The surface we followed was built mostly from beta strands, with a short stretch of helix and a few loops, and it mixed hydrophobic side chains with charged ones. It belonged to a bacterial C-type lysozyme inhibitor domain-containing protein, and the binder modelled over it was a nanobody of 120 residues.

The target sequence was: MSISMLTGMVIFASGTVAAKEAYDGKSNFICATQGVMACVDGAICSKGQARDFDMPDFMMVDFKGKVIRAFYDGDKEATSPIKYMESSGSQLILQGVENNHGWSLAVHRESGRMNVGVSGSEVSFSLFGACQVL

The starting nanobody was: QVQLVESGGGLVQAGGSLRLSCAASGSISSFTLMGWYRQAPGKQREVVATSWRRAGPYYADSVKGRFTISRDNDKNTVDLQMNNLKPEDTADYYCRAIRYRGGFWIHEYWGQGTQVTVSS

The predicted pose of the binder on its target:
């Protein structure tokens, strides 16, 4: 029995091409937050879950509407416009500004892993998680 | 809109105690972060203590063991119990609150300050 040959062919055929096309800047996707690092005042940092810091549990990228839709604990949601997109590298990068704070979402085209950075002069957040095509 | 109002400042002798209180007016929900900051004459504003909604508090090294931050999420208040006060604690003390709301929106609020003077 040659497990390595069949496993190799299946991995080749199914995963890589679909993942790259899915994060092409056109197809909507949803990301789940799995962890948050929150920092204030230059280096005072805490880690936890999205709800510990009022961060969204899920973020949906709506390319037609050109927004990110954020979903919070308690069925709350909000939107933020996408002001910049970079789709030519190994990551899809989306950026915007809301209430004088910058945000940047990066999703790796092959794995679907993502990070969101939120930056202000005195506060920052890093949201870590993974995305799925809708 | 939301306003933060500090109280409890004043003149106190070294070794004494004060309790600062900060209340938010017009708030509907609890803040993500509340904290106390201070600014002595000629110095930059610095953090004294902060409290996330569910994460443990942070204290500046200069106040650890002497100051205790507490918050009441139902009342949107944050207090700072200051014990064993030193002349170096003399400053204007400011309440700060951060409310994080949808779409990565961060709303930051500062109080107008309350003065603490510690005499030797």
């Amino acid at each position: 029995m040659s497990i390595s040959m069949l496993t190799g062919m299946v991995i080749f055929a199914s995963g890589t091409v679909a993942a790259k096309e899915a994060y092409d800047g056109k197809s909507n996707f949803i990301c789940a937050t799995q962890g948050v690092m929150a920092c204030v005042d230059g280096a005072i940092c805490s880690k936890g879950q999205a709800r510990d810091f009022d961060m969204p549990d899920f973020m949906m990228v709506d390319f037609k509407g050109k927004v990110i839709r954020a979903f919070y604990d308690g069925d709350k949601e909000a939107t933020s416009p996408i002001k910049y997109m970079e789709s030519s590298g190994s990551q899809l990068i989306l950026q915007g500004v809301e209430n004088n704070h910058g945000w940047s979402l990066a999703v790796h085209r092959e794995s679907g892993r993502m990070n969101v950075g939120v930056s202000g002069s005195e506060v920052s957040f890093s949201l870590f998680g993974a995305c799925q095509v809708l | 809109q939301v306003q933060l109002v500090e109280s409890g400042g004043g003149l106190v002798q070294a070794g004494g105690s004060l309790r600062l209180s900060c209340a938010a007016s017009g708030s509907i929900s609890s803040f993500t972060l509340m904290g106390w900051y201070r600014q002595a004459p000629g110095k930059q504003r610095e953090v004294v203590a902060t409290s996330w909604r569910r994460a443990g508090p942070y204290y500046a090294d200069s106040v650890k063991g002497r100051f205790t931050i507490s918050r009441d999420n139902d009342k949107n208040t944050v207090d700072l119990q200051m014990n064993n006060l030193k002349p170096e604690d003399t400053a204007d003390y400011y309440c700060r609150a951060i409310r994080y709301r949808g779409g990565f929106w961060i709303h930051e609020y500062w109080g107008q300050g309350t003065q603490v003077t510690v005499s030797s």

Residues were numbered sequentially along each chain, not by an antibody scheme. However plausible they seemed, all structures and binding effects were predictions, not measurements. Each trial changed the best design so far, the baseline, and was compared with it.

With Thr32His + Tyr100Ile, our first trial, the binder was expected to bind about as tightly as the start. The changes put an imidazole in CDR1 and removed an aromatic ring from CDR3. Neither design could be placed reliably on the target, so there were no contacts to interpret, and the start remained the baseline.

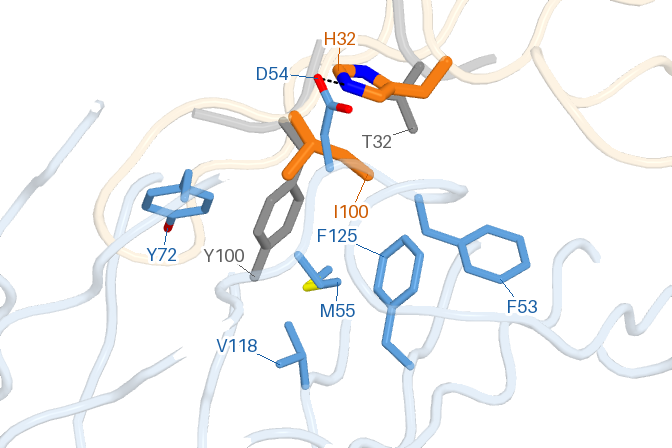
Tyr100Ile and Thr32His near target Phe53, Asp54 and Phe125, with old side chains gray, new ones orange and target residues blue. Only one of the repeated predictions is pictured each time, with dashes for its possible hydrogen bonds; only those that persist from model to model count as bonds in the text.

In the Trp52Tyr + Ile106Gln variant, the predicted interaction was weakened. Both changes, in CDR2 and CDR3 respectively, traded hydrophobic surface for polarity. That might have mattered, but with the binding position still uncertain, contacts could not explain the loss. Neither change was kept.

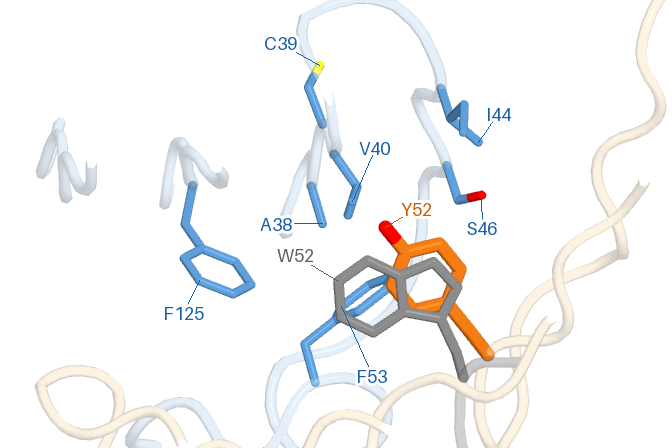
Trp52Tyr with target residues including Val40, Ile44 and Phe53.

The Tyr58Leu + Ile106Val mutant honestly looked like a wash in the prediction. A CDR2 ring became aliphatic and a CDR3 side chain lost one carbon, yet the nanobody still found no convincing place on the target. We stayed with the start.

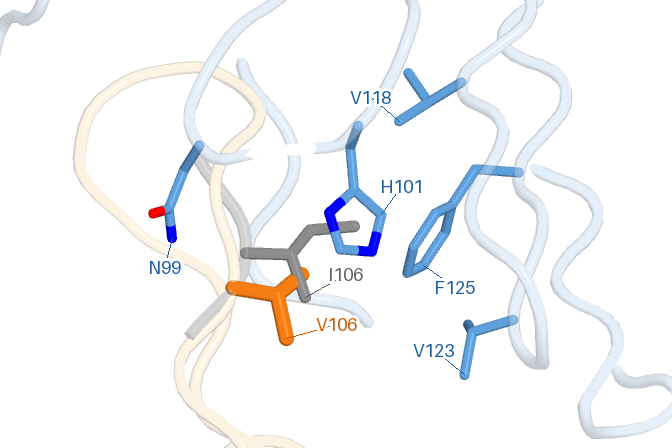
Ile106Val with target His101, Val123 and Phe125 nearby.

The Tyr100Phe + Gly102Val variant was compared with the baseline, and its predicted binding was judged far better. A defined interface now emerged. In CDR3, Phe100 nestled against target Phe53, Val123 and Phe125, while Val102 leaned on target Tyr72 and Lys76. Dropping the hydroxyl plausibly suited that hydrophobic cluster, and valine may have added contact surface while stiffening the loop. The credit could not be divided, and both changes entered the baseline.

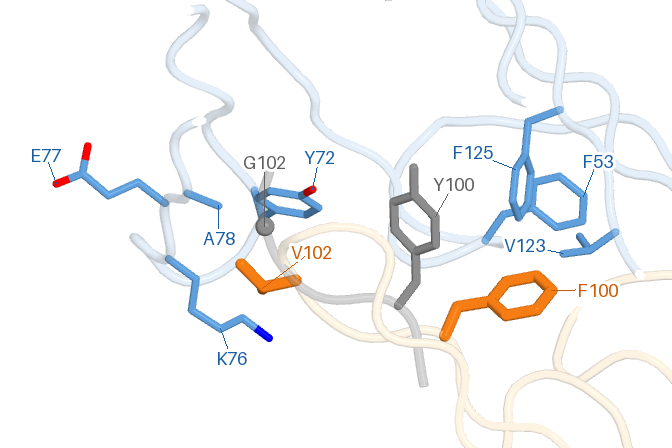
Tyr100Phe and Gly102Val among target Phe53, Tyr72, Lys76, Val123 and Phe125.

With Ser29Ala + Arg54Ile, the binder was expected to bind less tightly. Position 29 in CDR1 had no lasting contact either way. In CDR2, Arg54 had formed a salt bridge with target Asp52; isoleucine touched target Asp52 and Phe53 but could not pair charges. Binder Gly103 also lost its backbone hydrogen bond to target Tyr72. New packing elsewhere apparently did not compensate, and the pair was dropped.

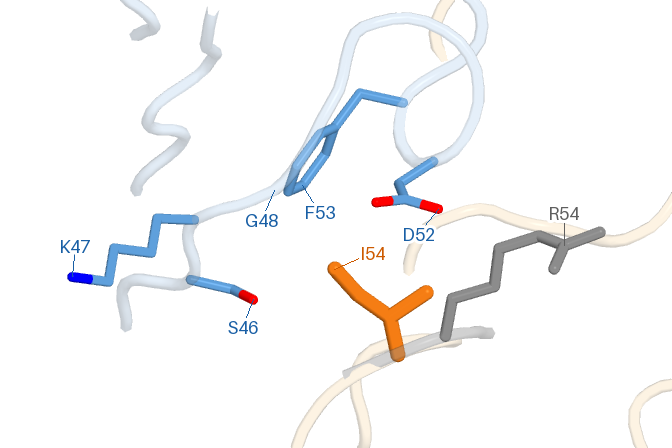
Arg54Ile beside target Lys47, Asp52 and Phe53.

In the Thr32Asn variant, the modelled interaction was weakened. Threonine and asparagine at this CDR1 position both hydrogen-bonded to target Asp54, so the contacts did not explain the difference. The baseline kept its threonine.

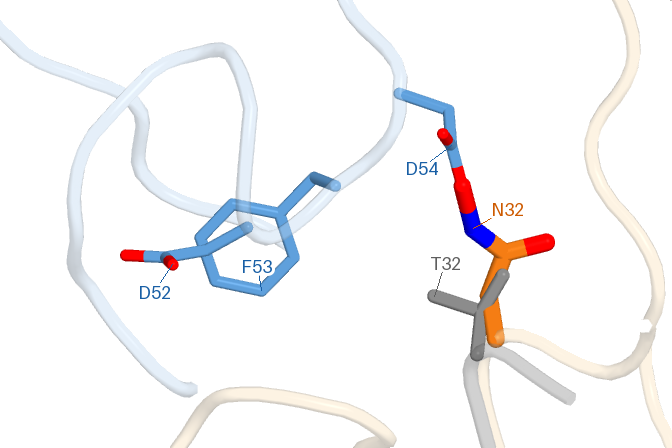
Thr32Asn beside target Asp52, Phe53 and Asp54.

The Arg54Ile mutant, on its own, looked like a step backward in the prediction. Isoleucine still rested on target Asp52, but the salt bridge was gone. Binder Gly103 again lost its bond to target Tyr72, and Val102 left target Lys76, although binder Ile106 gained a backbone bond to target Asn99. On this baseline, the charge pair perhaps helped hold the wider interface in place. Arginine stayed.

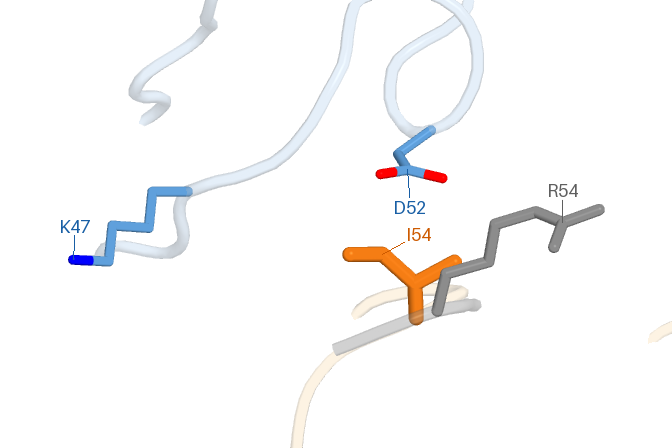
Arg54Ile with target Lys47 and Asp52.

The Leu33Trp + Thr50Glu variant was set against the baseline, and its computed binding was judged worse. Tryptophan in CDR1 met target Val40, as leucine had. Glutamate in CDR2 kept threonine's contact with target Ile44 and added a hydrogen bond to target Ser46. However, binder Trp52 came away from target Ile44, and binder Ile106 from target Val123. The added bulk or charge may have disturbed hydrophobic packing, and we kept neither change.

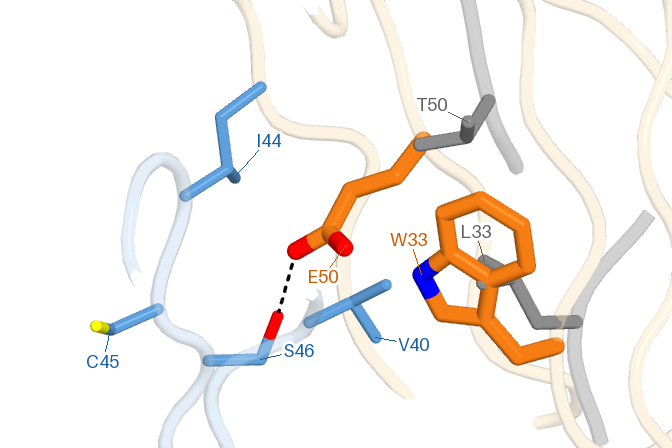
Thr50Glu and Leu33Trp facing target Val40, Ile44, Cys45 and Ser46.

The sequence containing Arg53Ser + Gly103Ser was predicted to bind far more loosely. Arg53 in CDR2 had made a salt bridge with target Asp54, whereas serine only grazed target Asp52. In CDR3, the Gly103 backbone had bonded to target Tyr72 and Asn99; serine kept only the Tyr72 bond, and neighbouring Phe104 lost target Met55. Either the missing charge or the loss of glycine's flexibility could have been responsible. Both changes were discarded.

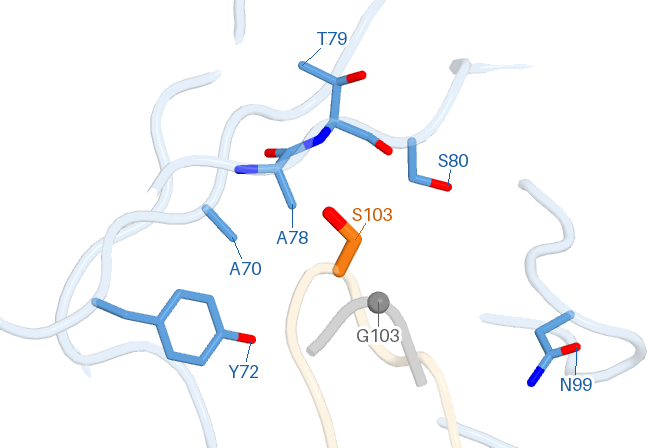
Gly103Ser among target Tyr72, Ala78 and Asn99.

With Thr50Asn + Val102Asp + Ile106Leu, the binder was expected to bind much less tightly. Binder position 50 exchanged packing on target Ile44 for a hydrogen bond to target Asp41, and Asp102 abandoned valine's contacts with target Tyr72 and Lys76. Leu106 still reached target His101 and Val123 and added Asn99 and Phe125, but the whole nanobody shifted. Making two packing positions more polar was a plausible cause, though unisolated, and the baseline stood.

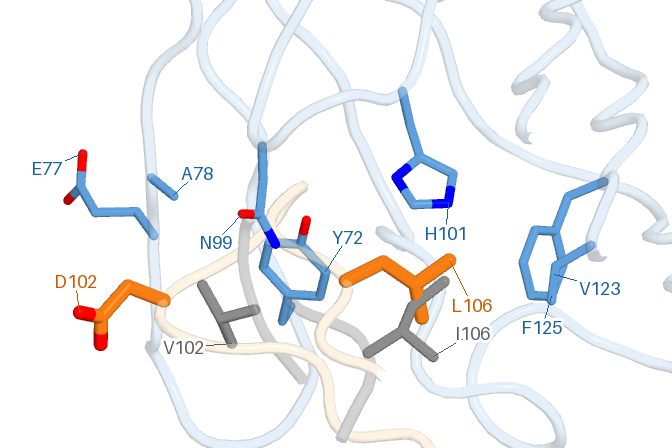
Ile106Leu and Val102Asp with target Tyr72, Asn99, His101 and Val123.

In the Arg54Ile + Trp105Glu + Glu108Asp variant, the predicted interaction was strengthened. The contacts did not show why. Ile54 gave up the salt bridge to target Asp52, Glu105 in CDR3 merely brushed target Asn99 where tryptophan had rested, and Asp108, replacing an unengaged glutamate, sat near the like-charged target Glu122. Since Arg54Ile alone had hurt, one or both CDR3 changes presumably offset it or altered its effect. All three were carried forward.

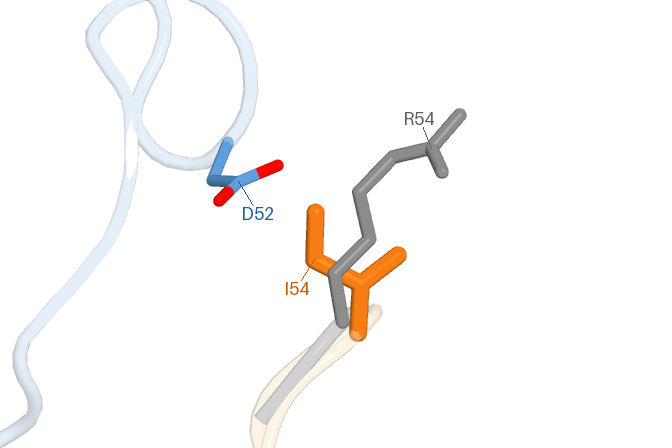
Arg54Ile next to target Asp52.

The Arg53Pro mutant frankly looked like a step backward in the model. Arginine had supplied a hydrogen bond to the backbone of target Asp52 and a salt bridge to target Asp54; proline maintained no contact. This single change suggested that CDR2 benefited from reaching that acidic stretch, though proline might also have strained the loop. We kept arginine.

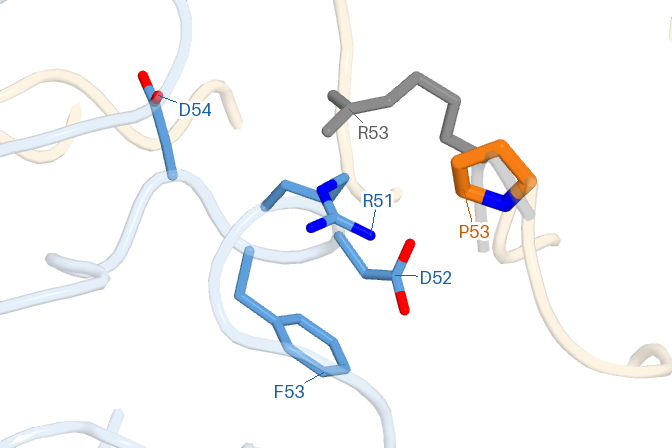
Arg53Pro opposite target Arg51, Asp52, Phe53 and Asp54.

The Thr32Asn + Leu33Phe variant was weighed against the baseline, and its predicted binding was judged better. In this baseline Thr32 lay against target Phe53, and asparagine instead hydrogen-bonded to target Asp54. Phe33 covered target Val40 as leucine had, while binder Trp52 and Ile54 picked up target Cys39 and Phe53, respectively. Thr32Asn had hurt earlier, so the gain might have come from the flat phenyl ring, the pairing or the altered background. Both changes joined the baseline.

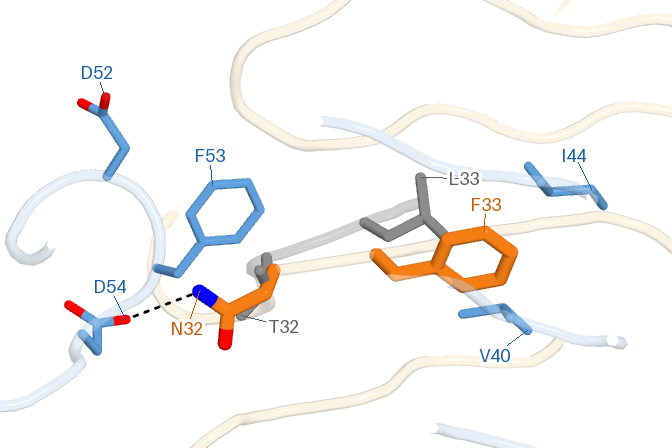
Thr32Asn and Leu33Phe with target Val40, Phe53 and Asp54.

The sequence containing Ile98Leu was predicted to bind more tightly. Isoleucine at this CDR3 position had touched target Val40, and leucine also reached target Glu122. Binder Phe100 gained contact with target Asp54, Ile106 with target Glu122, and Phe104 formed a backbone hydrogen bond to target His101. Simply moving a side-chain branch seemed to let the loop settle more closely, and leucine was adopted.

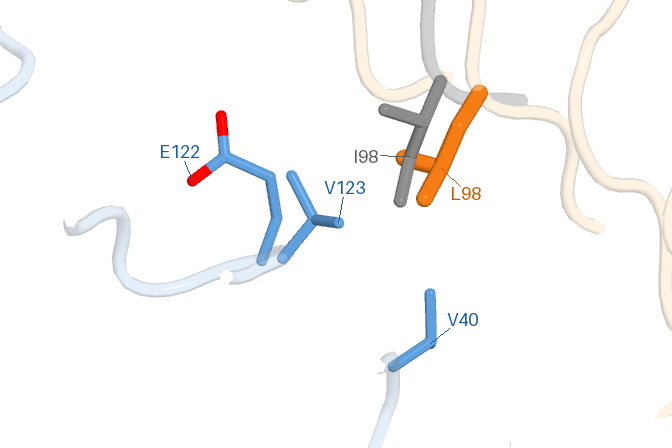
Ile98Leu beside target Val40, Glu122 and Val123.

With Ser29Ala, the binder was expected to bind about as tightly as before. Neither side chain engaged the target consistently, which probably explained why this CDR1 hydroxyl mattered so little. The baseline retained serine.

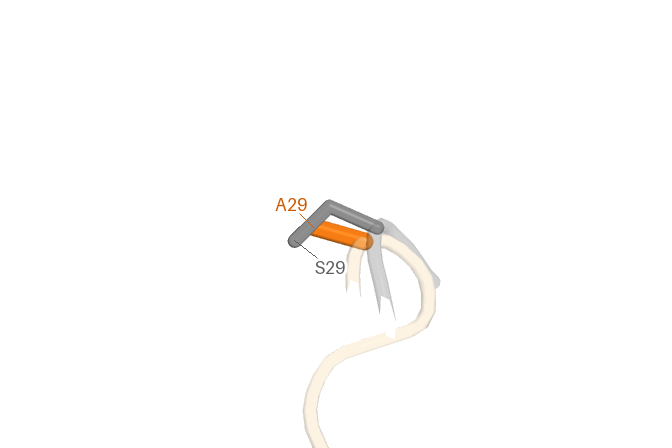
Ser29Ala, with no target residue near enough to draw.

In the Arg53Met + Ile54Leu + Phe104Pro variant, the computed interaction was greatly weakened, and the binder could no longer be placed with confidence. Arg53 had bonded to the backbone of target Asp52, and Ile54 had rested on target Asp52 and Phe53. Phe104 had lain against target Met55, Trp103 and Val118, with a backbone bond to target His101. Proline, lacking both an aromatic ring and a backbone NH, was a natural suspect, but it was not tested alone. All three were rejected.

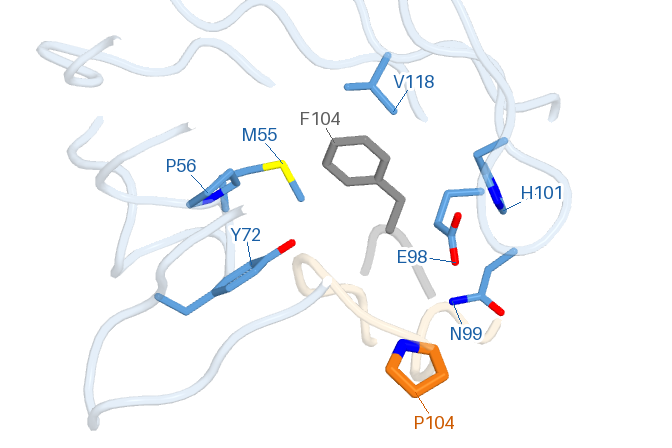
Phe104Pro laid onto the earlier design's pose, near target Met55, His101 and Val118.

The Gly56Asp mutant looked like a wash in the prediction. This CDR2 position held no persistent contact as either residue. Binder Leu98 lost touch with target Val40 at no evident cost, and glycine stayed.

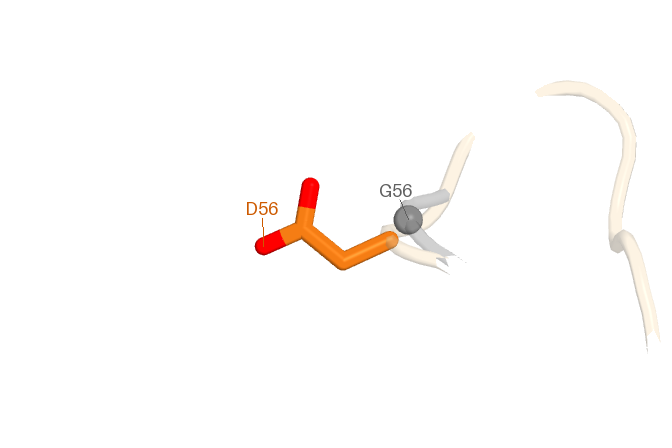
Gly56Asp, with no target residue within drawing range.

The best design overall therefore carried Thr32Asn + Leu33Phe + Arg54Ile + Ile98Leu + Tyr100Phe + Gly102Val + Trp105Glu + Glu108Asp. It was predicted to bind far better than the start, through a confidently modelled interface.

Its sequence was: QVQLVESGGGLVQAGGSLRLSCAASGSISSFNFMGWYRQAPGKQREVVATSWRIAGPYYADSVKGRFTISRDNDKNTVDLQMNNLKPEDTADYYCRALRFRVGFEIHDYWGQGTQVTVSS

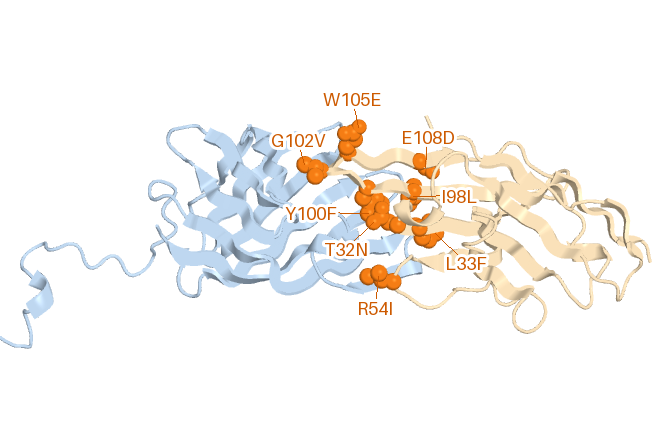
The whole final complex, with the target pale blue, the binder pale orange and side chains that differ from the start as orange spheres.

So what did this target want? Above all, the predictions favored a CDR3 with a hydrophobic face: Phe100 against target Phe53, Val123 and Phe125, Val102 against target Tyr72 and Lys76, Phe104 against target Met55, Trp103 and Val118, and Ile106 against target His101 and Val123. Between them, binder Gly103 offered backbone hydrogen bonds. At binder position 98, leucine was preferred to isoleucine, the only gain traced to a single change.

Around target Val40 and Ile44, the favored design presented aromatic Phe33 and Trp52 beside a small Thr50, while its Tyr37 and Arg96 met target Asp41. Toward target Asp52 and Asp54, it offered the hydrogen-bond donors Asn32 and Arg53. The choices at binder positions 32 and 54 depended on accompanying changes, and the substitutions tried at 29 and 56 made little difference.

What the predictions disfavored was replacing binder Arg53, along with combinations that made packing positions 50 and 102 more polar or acidic, or that disturbed Gly103 or Phe104. A new hydrogen bond did not rescue the variants that gave up hydrophobic packing at the same time.